# Nanobody Recognition of a VapC Family Toxin

The target was a type II toxin-antitoxin system VapC family toxin from Novosphingobium.

Target sequence: MAILIDSSVWIDHFRSPIDAIAGQILAGDVRMHRFVIGELALGSLPDRARFLRFLHALPSIPPSDHEALLAFIGEAALDNKGVGFVDAHLLKACADHGLMLWTHDRRLAEQAERLGLLHTA

Starting nanobody, numbered sequentially along the chain: QVQLQESGGGLVQAGGSLRLSCAVSGIPFNDYVMYWYRQAPGKQRELVAIIVTDRYRLYADSAKGRFTISRDNTKNTVYLQMDNLKPEDTAVYYCNARNEVDSYWGQGTQVTVSS

All structures and effects on binding described here were predicted by computation, not measured.

## I50G/V52K

The verdict on I50G/V52K was that predicted binding deteriorated sharply. In the nanobody's CDR2, I50 had rested against the target's L26 and F54, and V52 against its F51 and F54. Removing one hydrophobic side chain and putting a charge in place of the other probably spoiled this fit. No reliable pose emerged, and the starting sequence remained the working design.

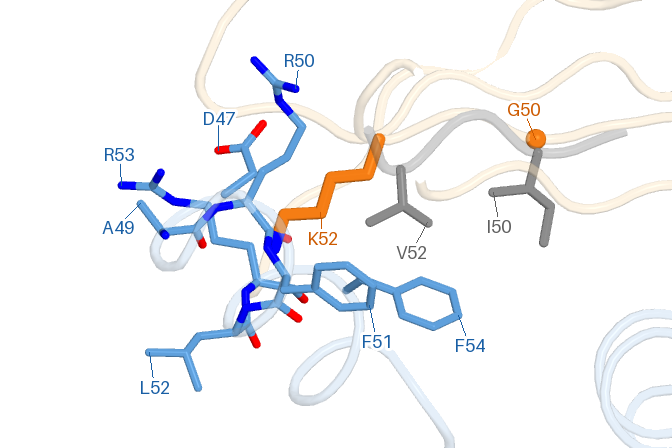
I50G/V52K overlaid on the earlier pose near target R50, F51 and F54, with old side chains in gray, new ones in orange and target residues in blue. In every panel, a dashed line is a polar contact in that particular model; some don't hold up in repeat predictions, and the text doesn't count them.

## Y32D/Y59W

For Y32D/Y59W, computed binding was about level with the working design. The new D32 in CDR1 formed a salt bridge with the target's R53, but the nanobody's D31 lost its own, suggesting an exchange with no net benefit. W59, like the tyrosine before it, only grazed target L26. Neither mutation was kept.

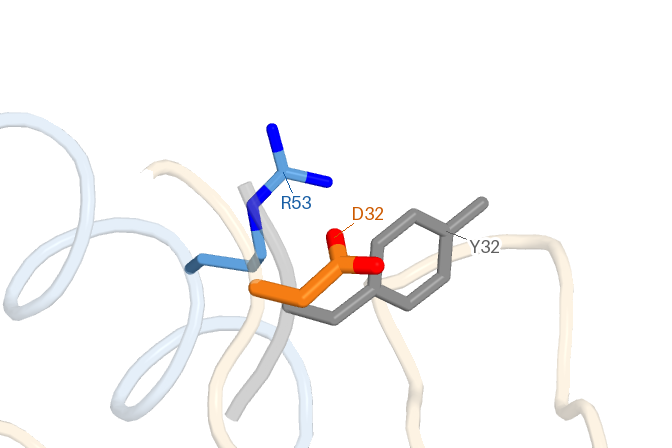
Y32D beside the target's R53.

## D31W/N99D

With D31W/N99D, predicted binding went up, and this candidate became the working design. W31 still packed against the target's R53, with a backbone hydrogen bond replacing the aspartate's salt bridge. In CDR3, D99 settled against the same arginine, which the asparagine had only brushed, while framework A60 reached target L26. The nanobody's E100 also lost its salt bridge to R53, so close packing may have mattered more there than charge pairing.

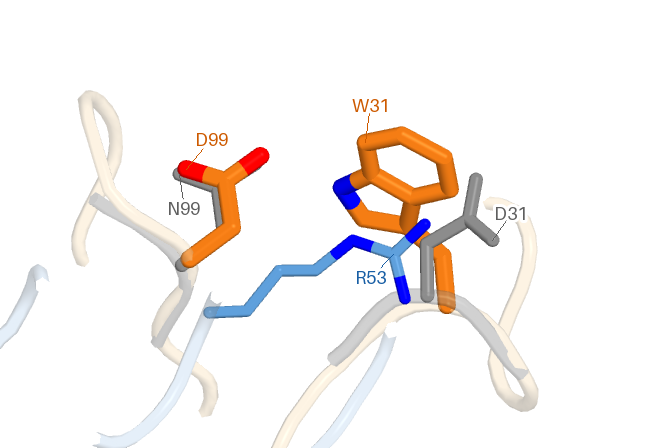
D31W and N99D with the target's R53.

## W31H/Y56F

Carrying W31H/Y56F, the modelled complex appeared much less stable than the working design. H31 retained the tryptophan's contacts with target R53. In CDR2, F56 still lay against the target's H13, F51 and F54 and added W10, but without a hydroxyl it gave up the hydrogen bond to H13. The nanobody's V33, I50 and L58 also lost packing, which suggested a wider loosening that could not be assigned to either mutation.

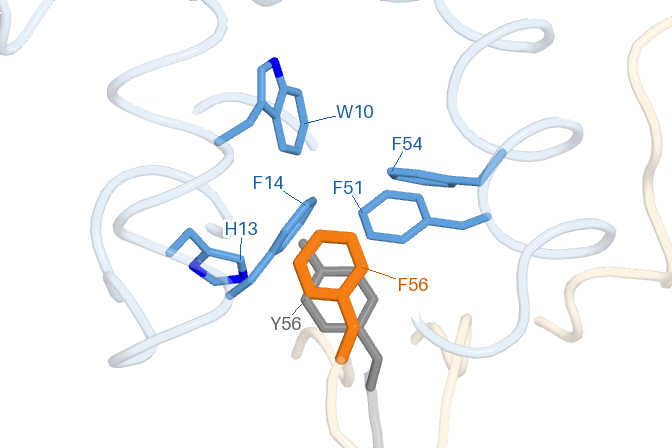
Y56F among the target's W10, H13, F14, F51 and F54.

## N30D/Y56V

The upshot of N30D/Y56V was weaker predicted binding. D30 in CDR1 kept its backbone hydrogen bond to the target's R50 and added a salt bridge. The small V56, however, reached only target F51, abandoning H13 and F54, and the nanobody's L58 slipped off target L26. The new charge pair apparently could not make up for the lost packing and hydrogen bond.

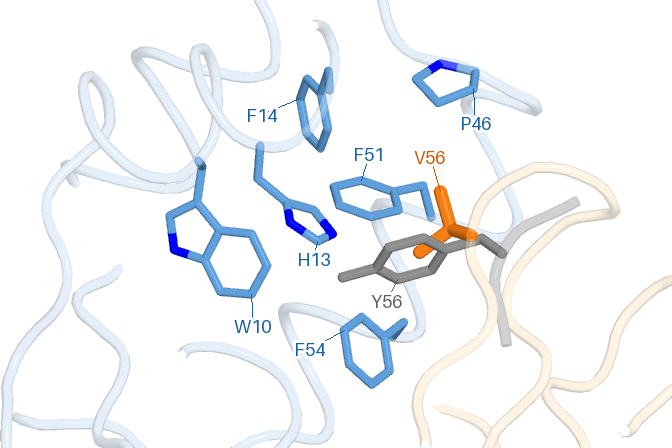
Y56V near the target's H13, F51 and F54.

## Y56K/L58R

Modelled binding for Y56K/L58R fell far below that of the working design, with no dependable pose. The nanobody's L58 had covered A22, I25, L26 and F54 on the target's helices, alongside the aromatic contacts of Y56. Both replacements brought positive charges to a largely nonpolar surface, where shedding their water would probably be costly.

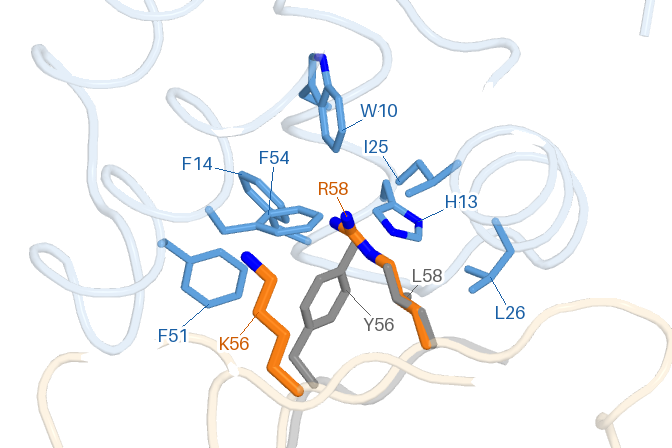
Y56K/L58R overlaid on the earlier pose by target H13, I25, L26, F51 and F54.

## Y32Q/T53E

With Y32Q/T53E, predicted binding dropped steeply. The nanobody's Y32 had made only a glancing contact with target R50, whereas T53 in CDR2 had fitted against F51 and the loop residue D47 of the target. A glutamate beside that aspartate could have been repelled, although the model settled on no trustworthy pose in which to check this.

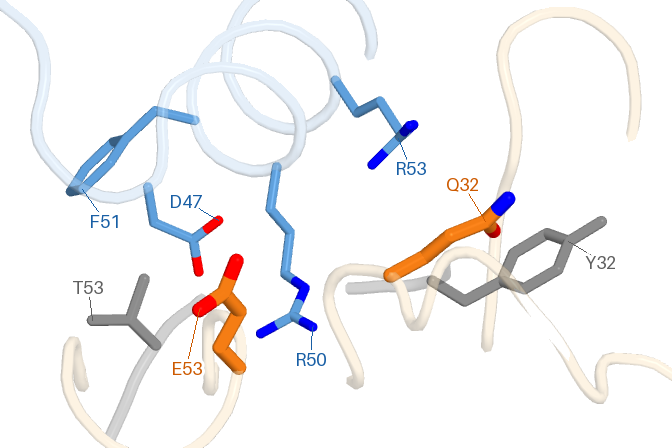
T53E and Y32Q overlaid on the earlier pose near target D47, R50, F51 and R53.

## Y35F/T53S/Y59L

Bearing Y35F/T53S/Y59L, the computed complex looked less stable than the working design. Nanobody positions 35 and 59 touched the target only lightly before and after. S53 stayed against target D47 but no longer packed on F51, plausibly because serine lacks threonine's methyl group. The nanobody's V33 also lost its contact with target R50.

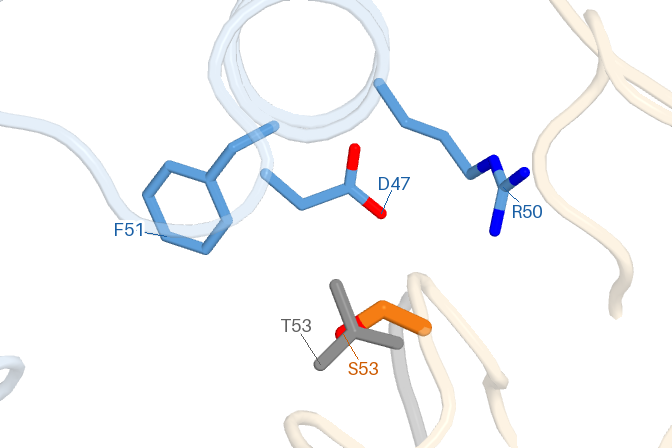
T53S next to the target's D47, R50 and F51.

## N30F/I50R

The result for N30F/I50R was a severe decline in predicted binding, and no convincing pose was found. The nanobody's N30 had made a backbone hydrogen bond to target R50, and its I50 had packed against target L26 and F54. A long, charged arginine seemed poorly suited to that hydrophobic site, though the bulky F30 may have contributed.

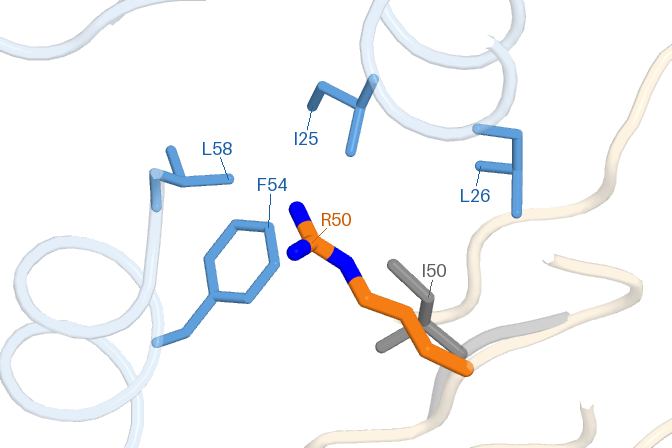
I50R overlaid on the earlier pose among the target's I25, L26, F54 and L58.

## R57K/D102G

For R57K/D102G, predicted binding was on a par with the working design. Neither position 57 in CDR2 nor position 102 in CDR3 made lasting contact with the target, before or after mutation. The nanobody's E100 regained its salt bridge to target R53 without evident benefit, and the pair was not adopted.

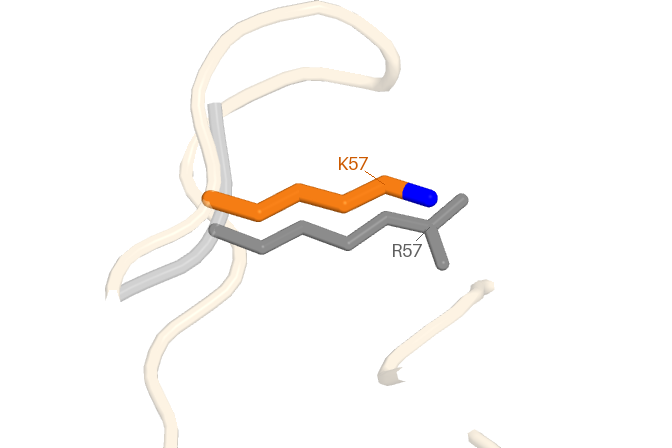
R57K, with no target residue close enough to be drawn.

## T53S/D99S

With T53S/D99S, computed binding went down. S53 gained a hydrogen bond to the target's D47 but again lost F51. S99 left target R53 and merely skimmed A57. Both candidates with serine at nanobody position 53 had thus lost the same contact and fared worse, pointing to a role for threonine's methyl group, although neither tested it alone.

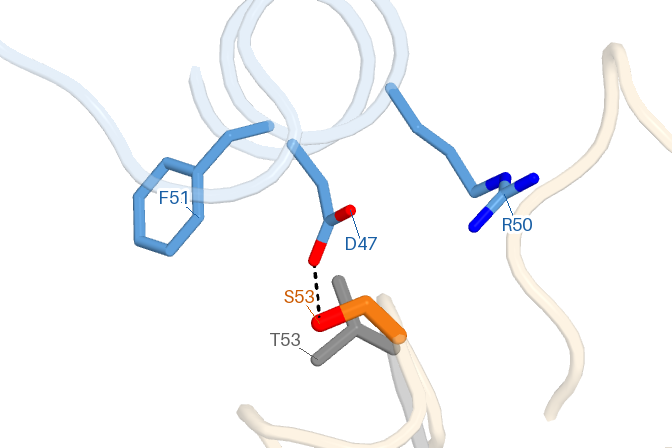
T53S with the target's D47, R50 and F51.

## W31E/T53H

Carrying W31E/T53H, the predicted complex appeared far less stable than the working design. E31 kept the backbone hydrogen bond to target R53 and traded packing for a salt bridge, while the nanobody's Y32 moved against that arginine. H53 still touched target D47 and F51. These contacts did not explain so large a loss, though histidine may have been too bulky for the threonine's place.

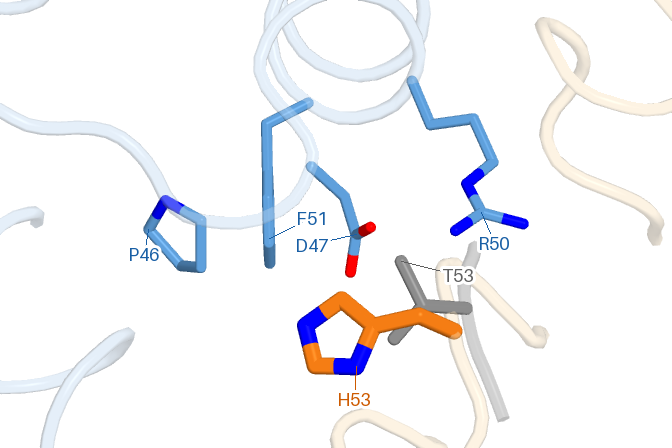
T53H near the target's P46, D47, R50 and F51.

## W31L/D54E

The finding for W31L/D54E was that predicted binding improved, and both mutations entered the working design. L31 only brushed the target's A49, R50 and R53, but the neighboring nanobody residue Y32 now packed against R53 and hydrogen-bonded to it. The smaller leucine may have made room for the tyrosine. Position 54 in CDR2 had no persistent target contact as either acid, so its share was unclear.

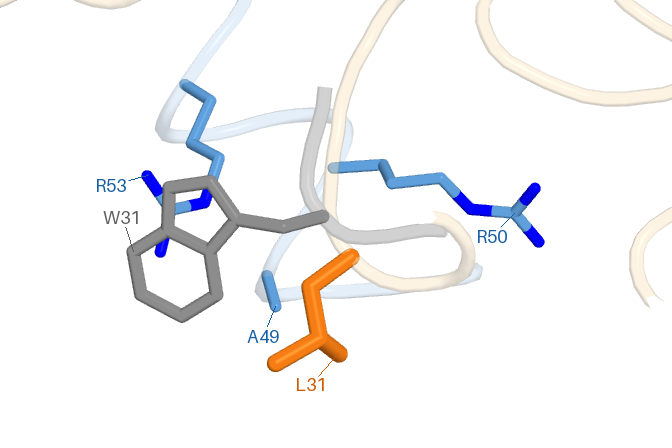
W31L beside the target's A49, R50 and R53.

## Y32K/Y35E/I50W

Computed binding for Y32K/Y35E/I50W showed a large loss relative to the working design, without a credible pose. K32 replaced the tyrosine that had engaged target R53 with a like charge. E35 introduced an acid near target F54 and A57, and W50 put a large ring where isoleucine had met target L26. Repulsion, a buried charge or crowding could each have been responsible.

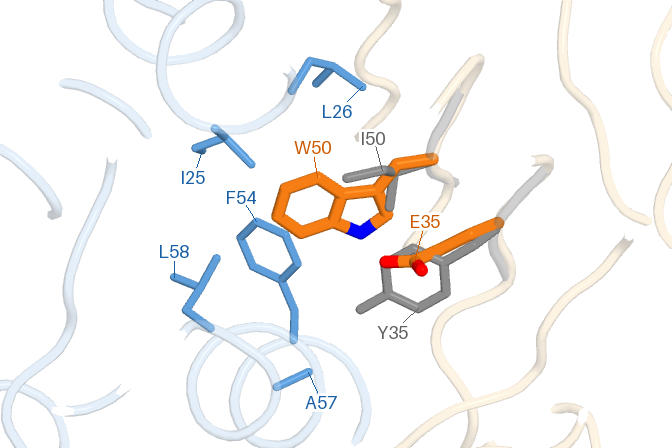
I50W and Y35E overlaid on the earlier pose by the target's I25, L26, F54, A57 and L58.

## I50V/L58F/E100Q

With I50V/L58F/E100Q, predicted binding fell heavily. The shorter V50 lost target L26 and barely reached F54, and the nanobody's A60 also came away from L26. F58 met the same target residues as leucine had, while Q100 drew closer to target H56. The loosening around L26 suggested that this surface required a particular shape as well as hydrophobicity.

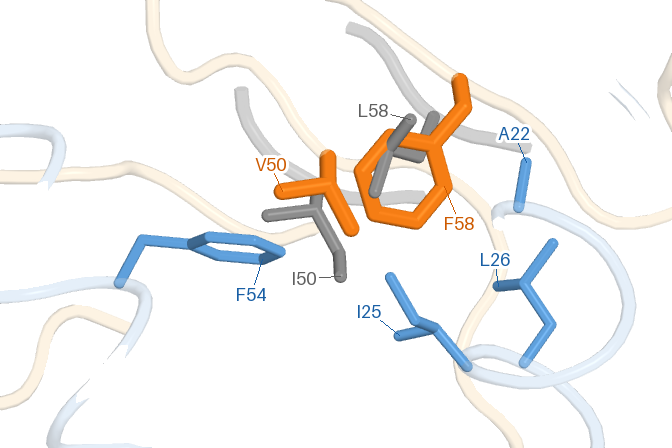
L58F and I50V against the target's A22, I25, L26 and F54.

## Y35L/L58M/Y59H

Bearing Y35L/L58M/Y59H, the modelled complex looked considerably less stable than the working design. M58 preserved the leucine's contacts, H59 still grazed target L26, and L35 lost the tyrosine's faint contact with target F54 and A57. Elsewhere, the nanobody's Y32 lost its hydrogen bond to target R53, its V33 left R50, and its A60 left L26. The damage therefore seemed indirect, perhaps arising from a shift in how the nanobody sat.

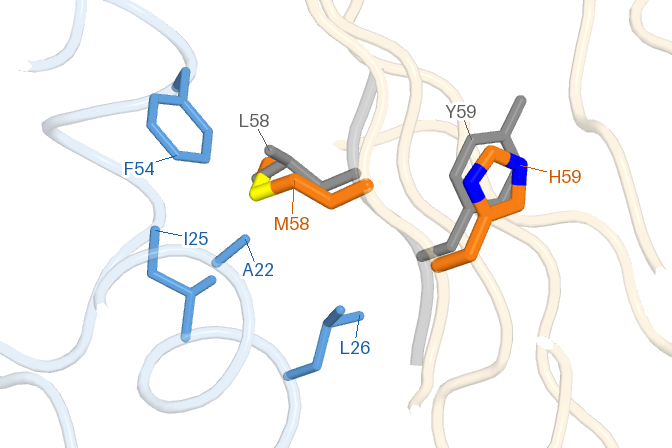
L58M and Y59H near the target's A22, I25, L26 and F54.

## R98K/E100D/D102G

The outcome of R98K/E100D/D102G was stronger predicted binding, and all three CDR3 mutations joined the working design. K98 lightly touched the target's R53 and A57, where arginine had grazed only A57. D100 withdrew from target H56, G102 stayed clear of the target, and the nanobody's Y32 lost its hydrogen bond to R53. The contacts did not account for the gain, which may have reflected the loop's conformation.

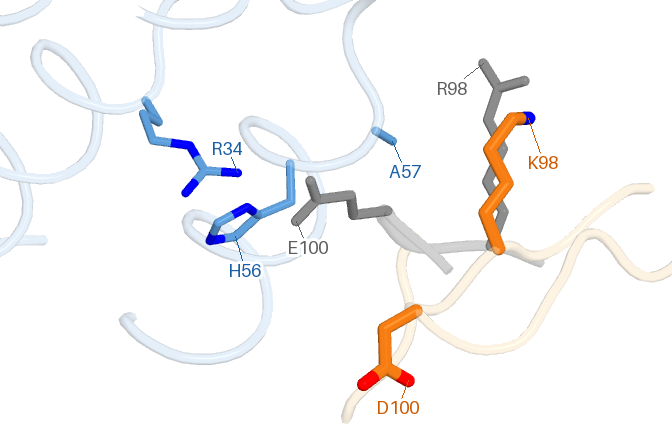
R98K and E100D near the target's R34, H56 and A57.

## What the predictions favored

The last candidate was the best overall. It carried D31L/D54E/R98K/N99D/E100D/D102G, had a confidently modelled interface, and was predicted to bind far better than the starting nanobody.

Final sequence: QVQLQESGGGLVQAGGSLRLSCAVSGIPFNLYVMYWYRQAPGKQRELVAIIVTERYRLYADSAKGRFTISRDNTKNTVYLQMDNLKPEDTAVYYCNAKDDVGSYWGQGTQVTVSS

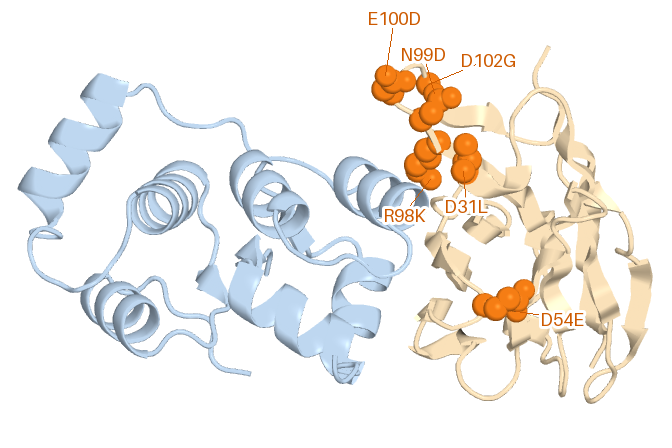
The final complex, with the target in pale blue, the nanobody in pale orange and side chains that differ from the start as orange spheres.

Because mutations always came in groups, the preferences at individual positions remained inferences. The predictions favored keeping the hydrophobic center of the interface intact. On the nanobody, this meant medium-sized aliphatic side chains at V33, I50, V52 and L58, supported by framework L47 and A60, to cover the target's A22, I25, L26, F51 and F54. It also meant tyrosine at 56, whose ring packed against target H13, F51 and F54 while it hydrogen-bonded to H13, and a compact threonine at 53 against target D47 and F51.

Around the target's R50 and R53, the models favored backbone hydrogen bonds from nanobody N30 and L31, with Y32 lying against R53. No candidate that added a salt bridge to either arginine improved predicted binding. The gains came from changes at position 31 and in CDR3, together with the outlying position 54, making the rim the more promising place for variation. The changes to avoid were charges in the hydrophobic center and alterations in size or shape at nanobody positions 50, 53, 56 and 58, where even conservative replacements appeared only in candidates predicted to bind less well.